# Mutating a minibinder against a thioredoxin domain-containing protein

The target is a thioredoxin domain-containing protein from Pseudomonadota, and the sequence shown may be just one domain of it. Its binding site is made of two helical stretches and neighbouring loops, and the binder is a helical miniprotein of 65 residues.

Target sequence: MALMYTPDEKQNLKAPHFENLLGTDGEKYNLQKVQKESGFLVMFICNHCPYVKGIMDRLPQTMEKLQKMGFGVIAINSNDAIEYEEDNFDNMVTFAKNNKFTFPYVVDEKNIVADQYEAICTPDFFLFNADGNLEYRGRLDSSGKNPASEETVPELLNAAQEIAIGGSFSGKQIPSMGCSIKRSHSDSD

Starting binder sequence: NAFSSAAEAVRQYRAKAHYILRQYGLDPKDLTEEQRAFFRKGLTEFMETGEFPENMEEKFKKLLQ

Folding the sequences together gives this model.
């Protein structure tokens, strides 16, 4: 299991389009459904990564705060569910239900969307402004996979607040750390 | 459509923040961390109470040195 860090330099990225992604609620999602007045968050997660599980005590609540500030939110599982059965659709339904997700959790088959976003690991957070421009790519908060404390800095939430107010984020972004996305393999490789 | 009161609160706070910034010719992108934190805390308070922080413009002015 390879440990990965996301880039620490802000990149110029217009949100790649996606469509027809099946959610755990049985609905299909496209980018337009996620775009909201303040912006939107696209995050790559999975059901079994310790770095995802380690932030689950606060990730759903942070997403609710984003949604209340006028952000759309979508979570994408891009892992190979054939080799990694814990990431199959039934387990995604259970994961979203147990963690009380208020946002869509969708399947990205064959890593298509992950490749378009150049997503590296889980979790990998892409926070876009209302115009669809990437403003923050970094970790959820300063506690990483460890329990939150009174001293935890909610870095993603802070970025979202600044985007909601001014349309941009100019502070430092701190890389997210996580497990590599489990890519589909071809027998011909 | 009045079903998104939280979104309306963000719109109102944004308008106030931009009004203040225009008084000093400031672009949101050029704010210091202290100035950004000031607006973040104010947004949180406004969304919770429905009231702008007391003396908001005067308090911001002190952060300009």
């Amino acid at each position: 299991m390879a440990l990965m860090y996301t880039p620490d330099e802000k990149q110029n990225l217009k949100a790649p389009h996606f469509e027809n992604l099946l959610g755990t609620d049985g609905e299909k999602y496209n980018l337009q459904k996620v775009q909201k007045e303040s912006g939107f968050l696209v995050m790559f997660i999975c059901n079994h990564c310790p770095y995802v599980k380690g932030i689950m005590d606060r990730l759903p609540q942070t997403m609710e705060k984003l949604q209340k500030m006028g952000f759309g939110v979508i979570a994408i599982n891009s892992n190979d569910a054939i080799e990694y059965e814990e990431d199959n659709f039934d387990n995604m339904v259970t994961f979203a239900k147990n963690n009380k997700f208020t946002f869509p959790y969708v399947v990205d088959e064959k890593n298509i969307v992950a490749d378009q976003y150049e997503a590296i690991c889980t979790p990998d957070f892409f926070l876009f402004n209302a115009d669809g421009n990437l403003e923050y790519r970094g970790r959820l908060d300063s506690s990483g996979k460890n329990p939150a404390s009174e001293e935890t800095v909610p870095e993603l939430l802070n970025a979202a607040q600044e985007i909601a107010i001014g349309g941009s984020f100019s502070g430092k972004q701190i890389p997210s750390m996580g497990c590599s996305i489990k890519r589909s393999h071809s027998d011909s490789d | 459509n009045a079903f998104s009161s939280a979104a309306e609160a963000v719109r109102q706070y944004r308008a106030k923040a931009h009004y203040i910034l225009r008084q000093y010719g400031l672009d949101p992108k050029d704010l210091t961390e202290e100035q950004r934190a000031f607006f973040r805390k104010g947004l949180t308070e406004f969304m919770e109470t429905g009231e702008f922080p007391e003396n908001m413009e005067e308090k911001f002015k002190k952060l300009l040195q």

One helical stretch of the target presents Lys68 and Met69, with Glu37 on a nearby loop. The other presents Asn158, Gln161, Glu162 and Ile165, then leads into a loop bearing Ser168 and Ser170. The binder meets this surface with its first helix, its second helix and the loop between them.

Every structure and outcome here comes from computer prediction, with nothing measured in a laboratory. Each candidate carries one mutation and is compared with the parent sequence, meaning the best design up to that point.

## The binder's loop and second helix

The first candidate carries K29H. In the parent sequence, the binder's loop residue Lys29 rests against the target's Ser168, and its backbone forms a hydrogen bond with Ser170. Predicted binding for this variant is far weaker than for the parent. The complex cannot be modelled with confidence, so His29 has no dependable contacts to inspect. A short, rigid ring may be a poor substitute for lysine's long, flexible chain.

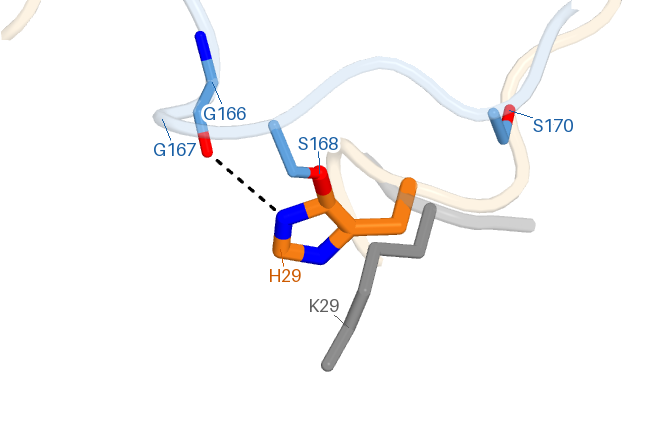
K29H beside the target's Gly166, Gly167, Ser168 and Ser170, with the old side chain in gray, the new one in orange and target residues in blue. Each close-up shows one of several predicted models, with close polar atoms joined by dashes; a bond that most other predictions lack is treated as absent in the text.

K29I replaces the same lysine, next to Ser168 and Ser170, with a branched hydrocarbon. This change sharply decreases the binder's predicted affinity, and again no reliable arrangement emerges. A backbone hydrogen bond might seem indifferent to the side chain, but side chains influence the shape of a loop. Both replacements give up lysine's reach and dependable positive charge, and either loss could matter.

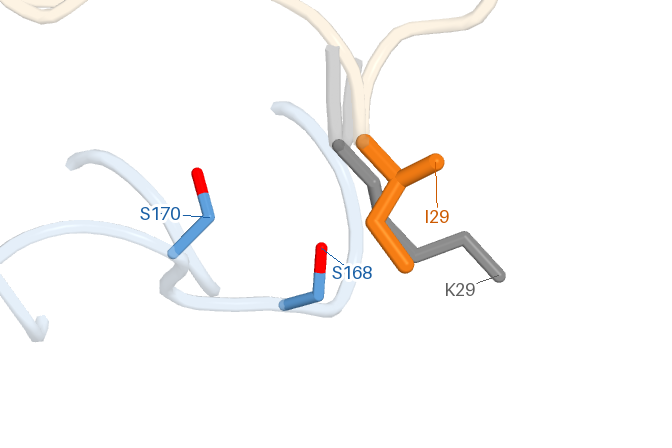
K29I near the target's Ser168 and Ser170, with the variant laid onto the parent's pose.

R36K falls in the binder's second helix, where Arg36 lies against the target's Glu162 and forms a salt bridge with it. Modelled binding strength is far lower than for the parent sequence, and the binder's placement becomes uncertain. Lysine keeps the charge, so charge alone appears insufficient. Arginine reaches farther, and its flat guanidinium group can offer several hydrogen bonds to a carboxylate.

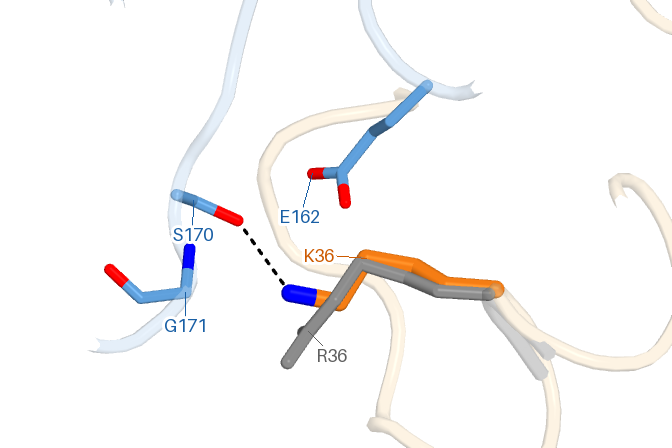
R36K with the target's Glu162, Ser170 and Gly171.

The next candidate, R36Q, puts a neutral amide in place of the arginine paired with Glu162. The predicted outcome is a large decline in binding, with no trustworthy model of the complex. Glutamine can donate hydrogen bonds, but it is shorter and cannot form a salt bridge, which probably makes it a poor partner for this glutamate.

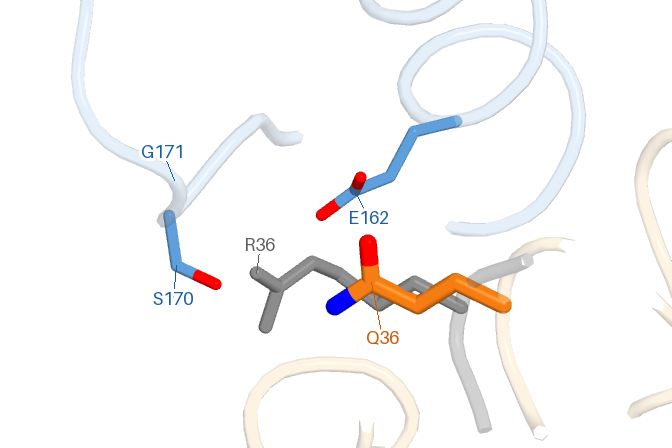
R36Q alongside the target's Glu162, Ser170 and Gly171.

## Near Glu37 and Lys68, and across to Glu162

A7S adds a hydroxyl group in the binder's first helix, where Ala7 only grazes the target's Glu37 and Lys68. This variant's computed binding is far stronger than that of the parent sequence. Ser7 merely brushes Lys68 and Gly70, while the binder's Lys29 loses its packing against Ser168. These contacts do not explain so large a gain. A7S is carried forward into the parent sequence.

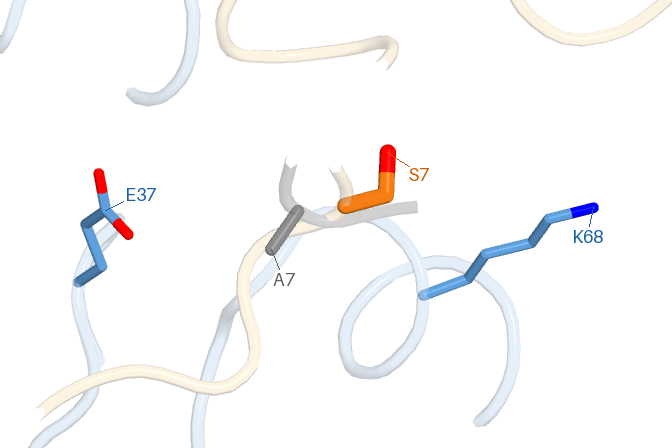
A7S near the target's Glu37 and Lys68.

Next door, A6N enlarges the binder's Ala6, which in the current parent sits against the target's Glu37. The mutation decreases predicted affinity. Asn6 lies against Lys68 instead, so the residue has changed partners without any benefit. Asparagine is less favorable in helices than alanine, which may contribute, though the contacts offer no firm explanation.

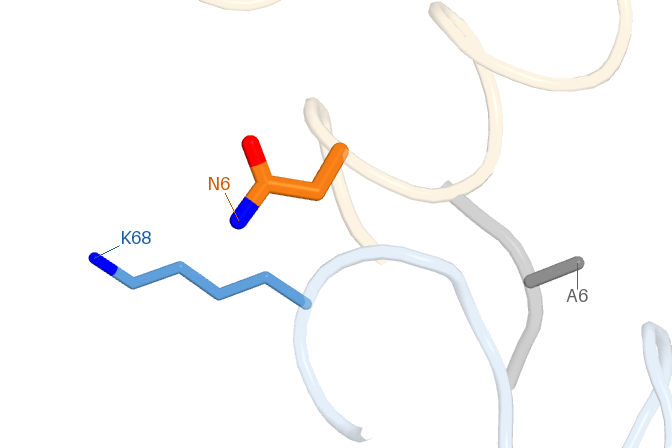
A6N beside the target's Lys68, with the parent binder laid onto the new pose.

R36L tests a nonpolar side chain in place of the binder's Arg36, which still packs and pairs with Glu162. Binding strength is predicted to be far below that of the parent sequence, and the binder finds no convincing position on the target. Leucine suits a helix, but it offers a carboxylate neither a countercharge nor a hydrogen bond. The likely lesson is that nonpolar packing cannot replace the arginine's polar end.

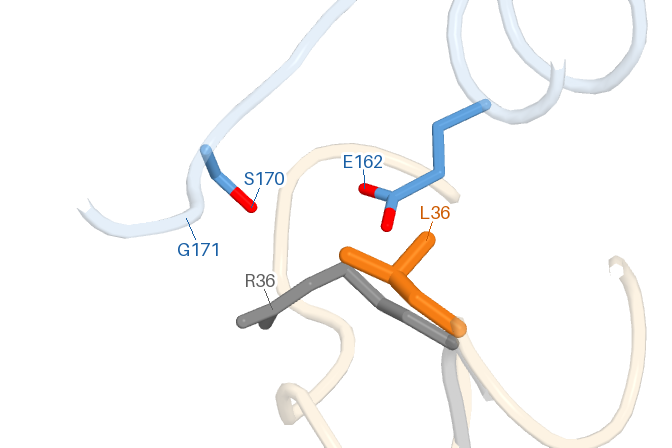
R36L near the target's Glu162, Ser170 and Gly171, with the variant laid onto the parent's pose.

## The first helix, from Ile165 to Glu37

Y13M exchanges an aromatic ring for a flexible, sulfur-containing chain. In the parent sequence, the binder's Tyr13 leans on the target's Ile165. The modelled outcome is a decline in binding. Met13 keeps no consistent contact with the target. Although methionine is hydrophobic, it probably lacks the broad, rigid face that lets a ring stay against the isoleucine.

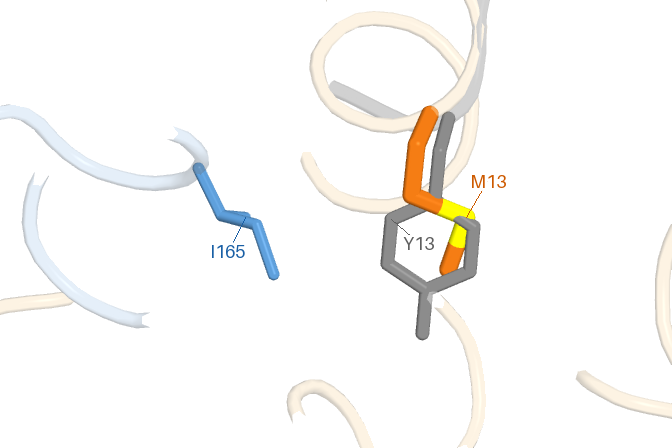
Y13M with the target's Ile165.

Y13F removes only the hydroxyl from that same tyrosine beside Ile165. Predicted binding for this candidate is stronger than for the parent sequence. Phe13 preserves the packing against Ile165. A plausible reading is that the ring does the useful work, while a hydroxyl is costly to shield from water in nonpolar surroundings. Y13F joins Ser7 in the parent sequence.

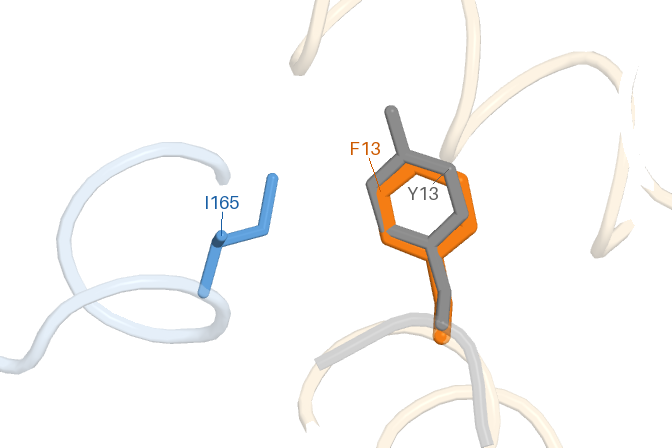
Y13F with the target's Ile165.

S7L revisits the binder's Ser7, which makes only glancing contact with the target's Lys68 and Gly70. The change increases the binder's predicted affinity. Leu7 packs against Glu37, perhaps using the hydrocarbon portion of the glutamate side chain, and leucine also favors a helix more than serine does. Since serine itself outperforms alanine, neither hydrophobicity nor helix preference explains the whole series. The parent sequence now carries Leu7 and Phe13.

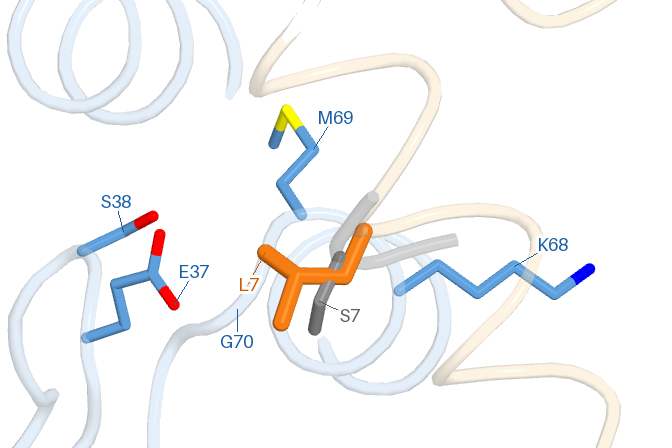
S7L among the target's Glu37, Ser38, Lys68, Met69 and Gly70.

## Polar contacts on both binder helices

R40T shortens a well-connected residue of the binder's second helix. Arg40 lies across the target's Asn158, Gln161 and Glu162, hydrogen bonding to Asn158 and forming a salt bridge with Glu162. Computed binding strength is far lower than for the parent sequence, and the complex is too uncertain to interpret. Threonine is short and uncharged, so it is unlikely to span these partners. Its branching close to the backbone may also strain the helix.

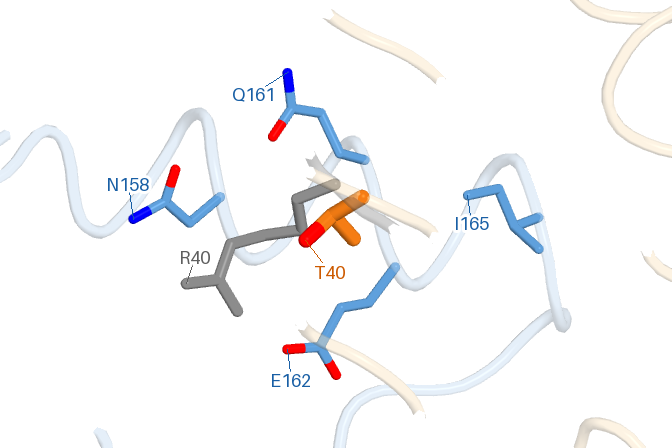
R40T facing the target's Asn158, Gln161, Glu162 and Ile165.

A6N is now tested in the updated parent sequence, where the binder's Ala6 rests on the target's Lys68. The predicted outcome is essentially no change in binding. Asn6 also rests on Lys68, so this time the partner stays the same, which may be why the earlier penalty is absent. A mutation's effect can depend on the sequence around it. With no clear gain, Ala6 stays.

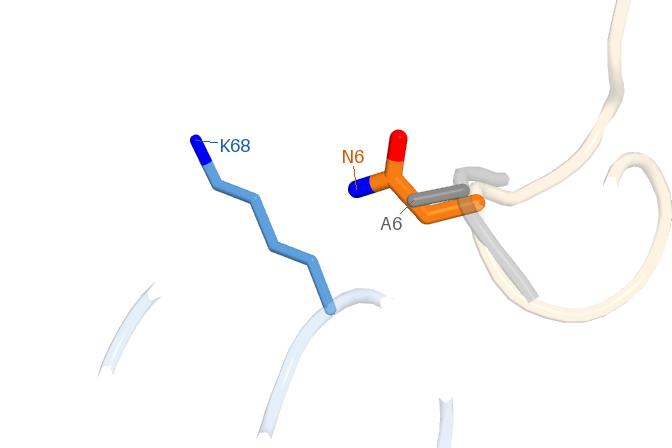
A6N beside the target's Lys68.

## Around the Ile165 patch and the binder's loop

L31I moves a branch point in the side chain of the binder's Leu31, a loop residue with no persistent target contact. This variant's predicted binding is far weaker than that of the parent sequence, and no dependable bound structure results. Direct contacts cannot account for this. Leu31 may help shape the loop between Lys29 and the second helix, in a way that isoleucine cannot reproduce.

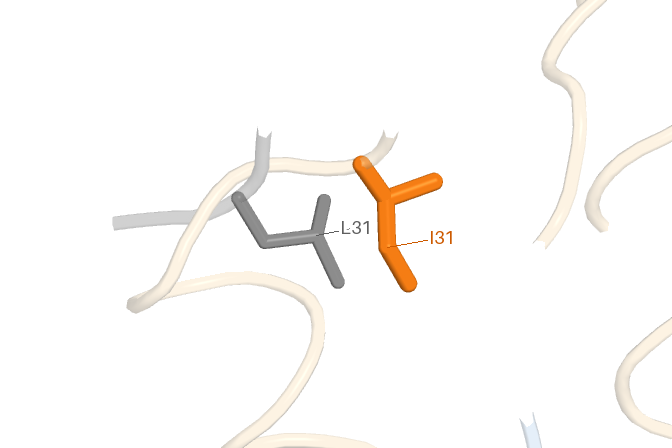
L31I, with no target residue close enough to be drawn.

L31Y places a large aromatic side chain at that position, where leucine has no steady partner on the target. The mutation greatly decreases modelled affinity and leaves the binder's orientation unresolved. Taken together, the isoleucine and tyrosine results suggest that the binder needs leucine's particular shape for its internal packing, although neither model can confirm this.

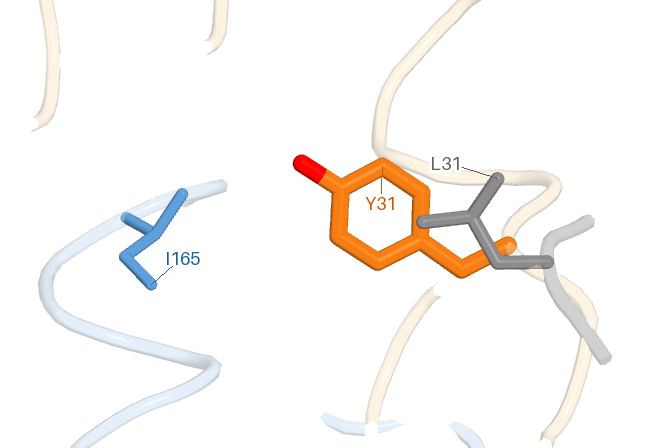
L31Y with the target's Ile165.

F13P replaces the binder's Phe13, the ring lying against the target's Ile165. Expected binding strength is far lower than for the parent sequence, with no credible placement of the binder. Proline removes the aromatic surface and also lacks the backbone NH needed for helical hydrogen bonding. It probably both gives up the Ile165 contact and distorts the first helix.

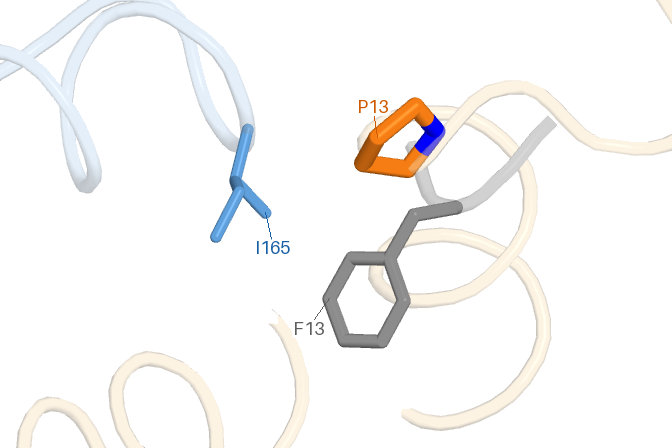
F13P near the target's Ile165, with the variant laid onto the parent's pose.

T32N swaps one small polar residue for another in the binder's loop, where Thr32 has no lasting contact with the target. The computed outcome is binding on par with the parent sequence. Asn32 likewise stays clear of the target. Both residues can cap the start of a helix, which may explain the tolerance just ahead of the second helix. Thr32 is retained.

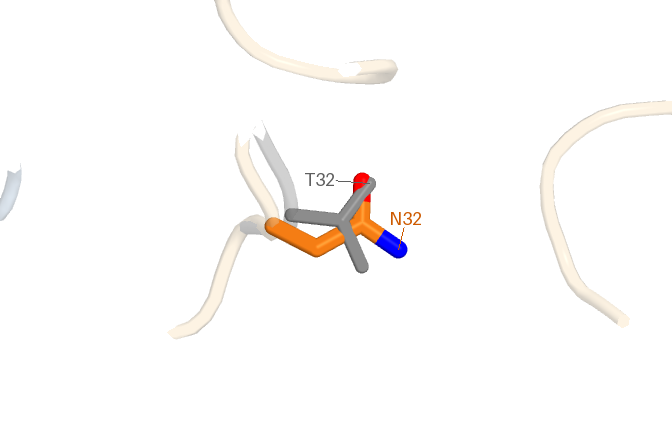
T32N, with no target residue near enough to appear.

R36K is tried again, now alongside Leu7 and Phe13, with the binder's Arg36 still packed against Glu162 and salt-bridged to it. Predicted binding is weaker than that of the parent sequence, though the drop is smaller than before and the complex can be interpreted. Lys36 keeps both interactions with Glu162 and adds a hydrogen bond to the target's Ser170. However, the binder's Arg40 loses its packing and salt bridge with Glu162. Arginine at position 36 may therefore allow both residues to share the glutamate in a way that lysine does not.

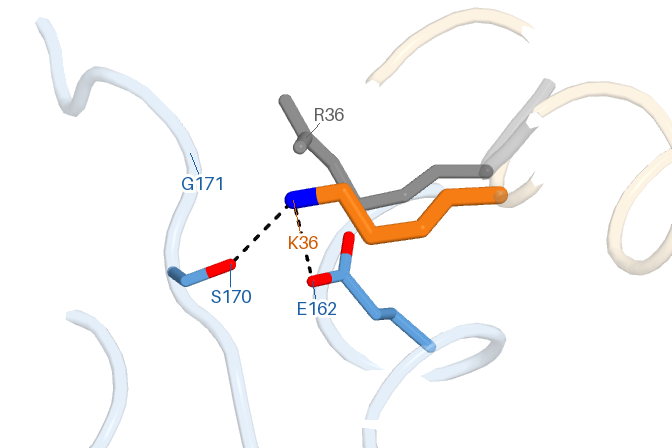
R36K with the target's Glu162, Ser170 and Gly171.

## The interface as a whole

The best design is A7L/Y13F relative to the start, with position 7 reached by way of serine. Its interface is modelled with confidence, and its predicted binding is far stronger than that of the starting binder.

Final binder sequence: NAFSSALEAVRQFRAKAHYILRQYGLDPKDLTEEQRAFFRKGLTEFMETGEFPENMEEKFKKLLQ

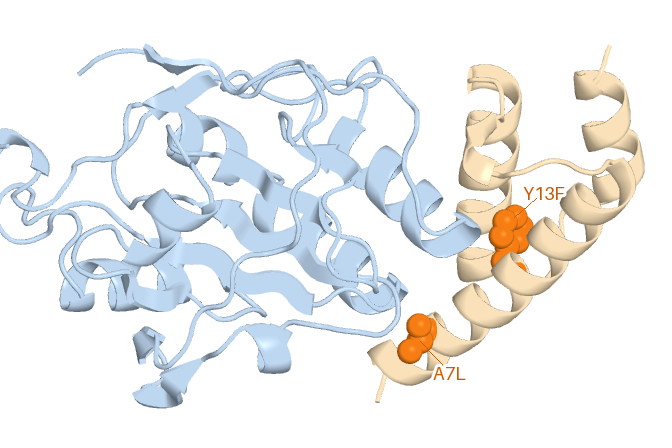
The whole final complex, with the target in pale blue, the binder in pale orange and the side chains that differ from the start, Leu7 and Phe13, as orange spheres.

Around the target's Glu162, the predictions favor arginine at binder positions 36 and 40, with Arg40 also reaching Asn158 and Gln161. At Ile165, they favor an aromatic ring at position 13, preferably phenylalanine. Near Glu37, leucine is the best residue tried at position 7. In the binder's loop, they favor keeping Lys29, beside the target's Ser168 and Ser170, and Leu31, whose role appears indirect.

Other binder residues contribute in the model but are not tested by mutation. Arg11 and Arg14 form salt bridges with Glu37, and Arg14 and His18 hydrogen bond to the target's backbone at Ala164 and Ile165, respectively. Phe3, Val10 and Met47 cover the patch around Lys68 and Met69, while Leu43 and Thr44 meet Gln161.

The predictions argue against shortening or neutralizing the arginines at 36 and 40, and even lysine falls short at 36. They also disfavor methionine or proline at 13, histidine or isoleucine at 29, and isoleucine or tyrosine at 31. Asparagine is tolerated at 32 and, depending on the surrounding sequence, at 6, but it brings no predicted gain at either.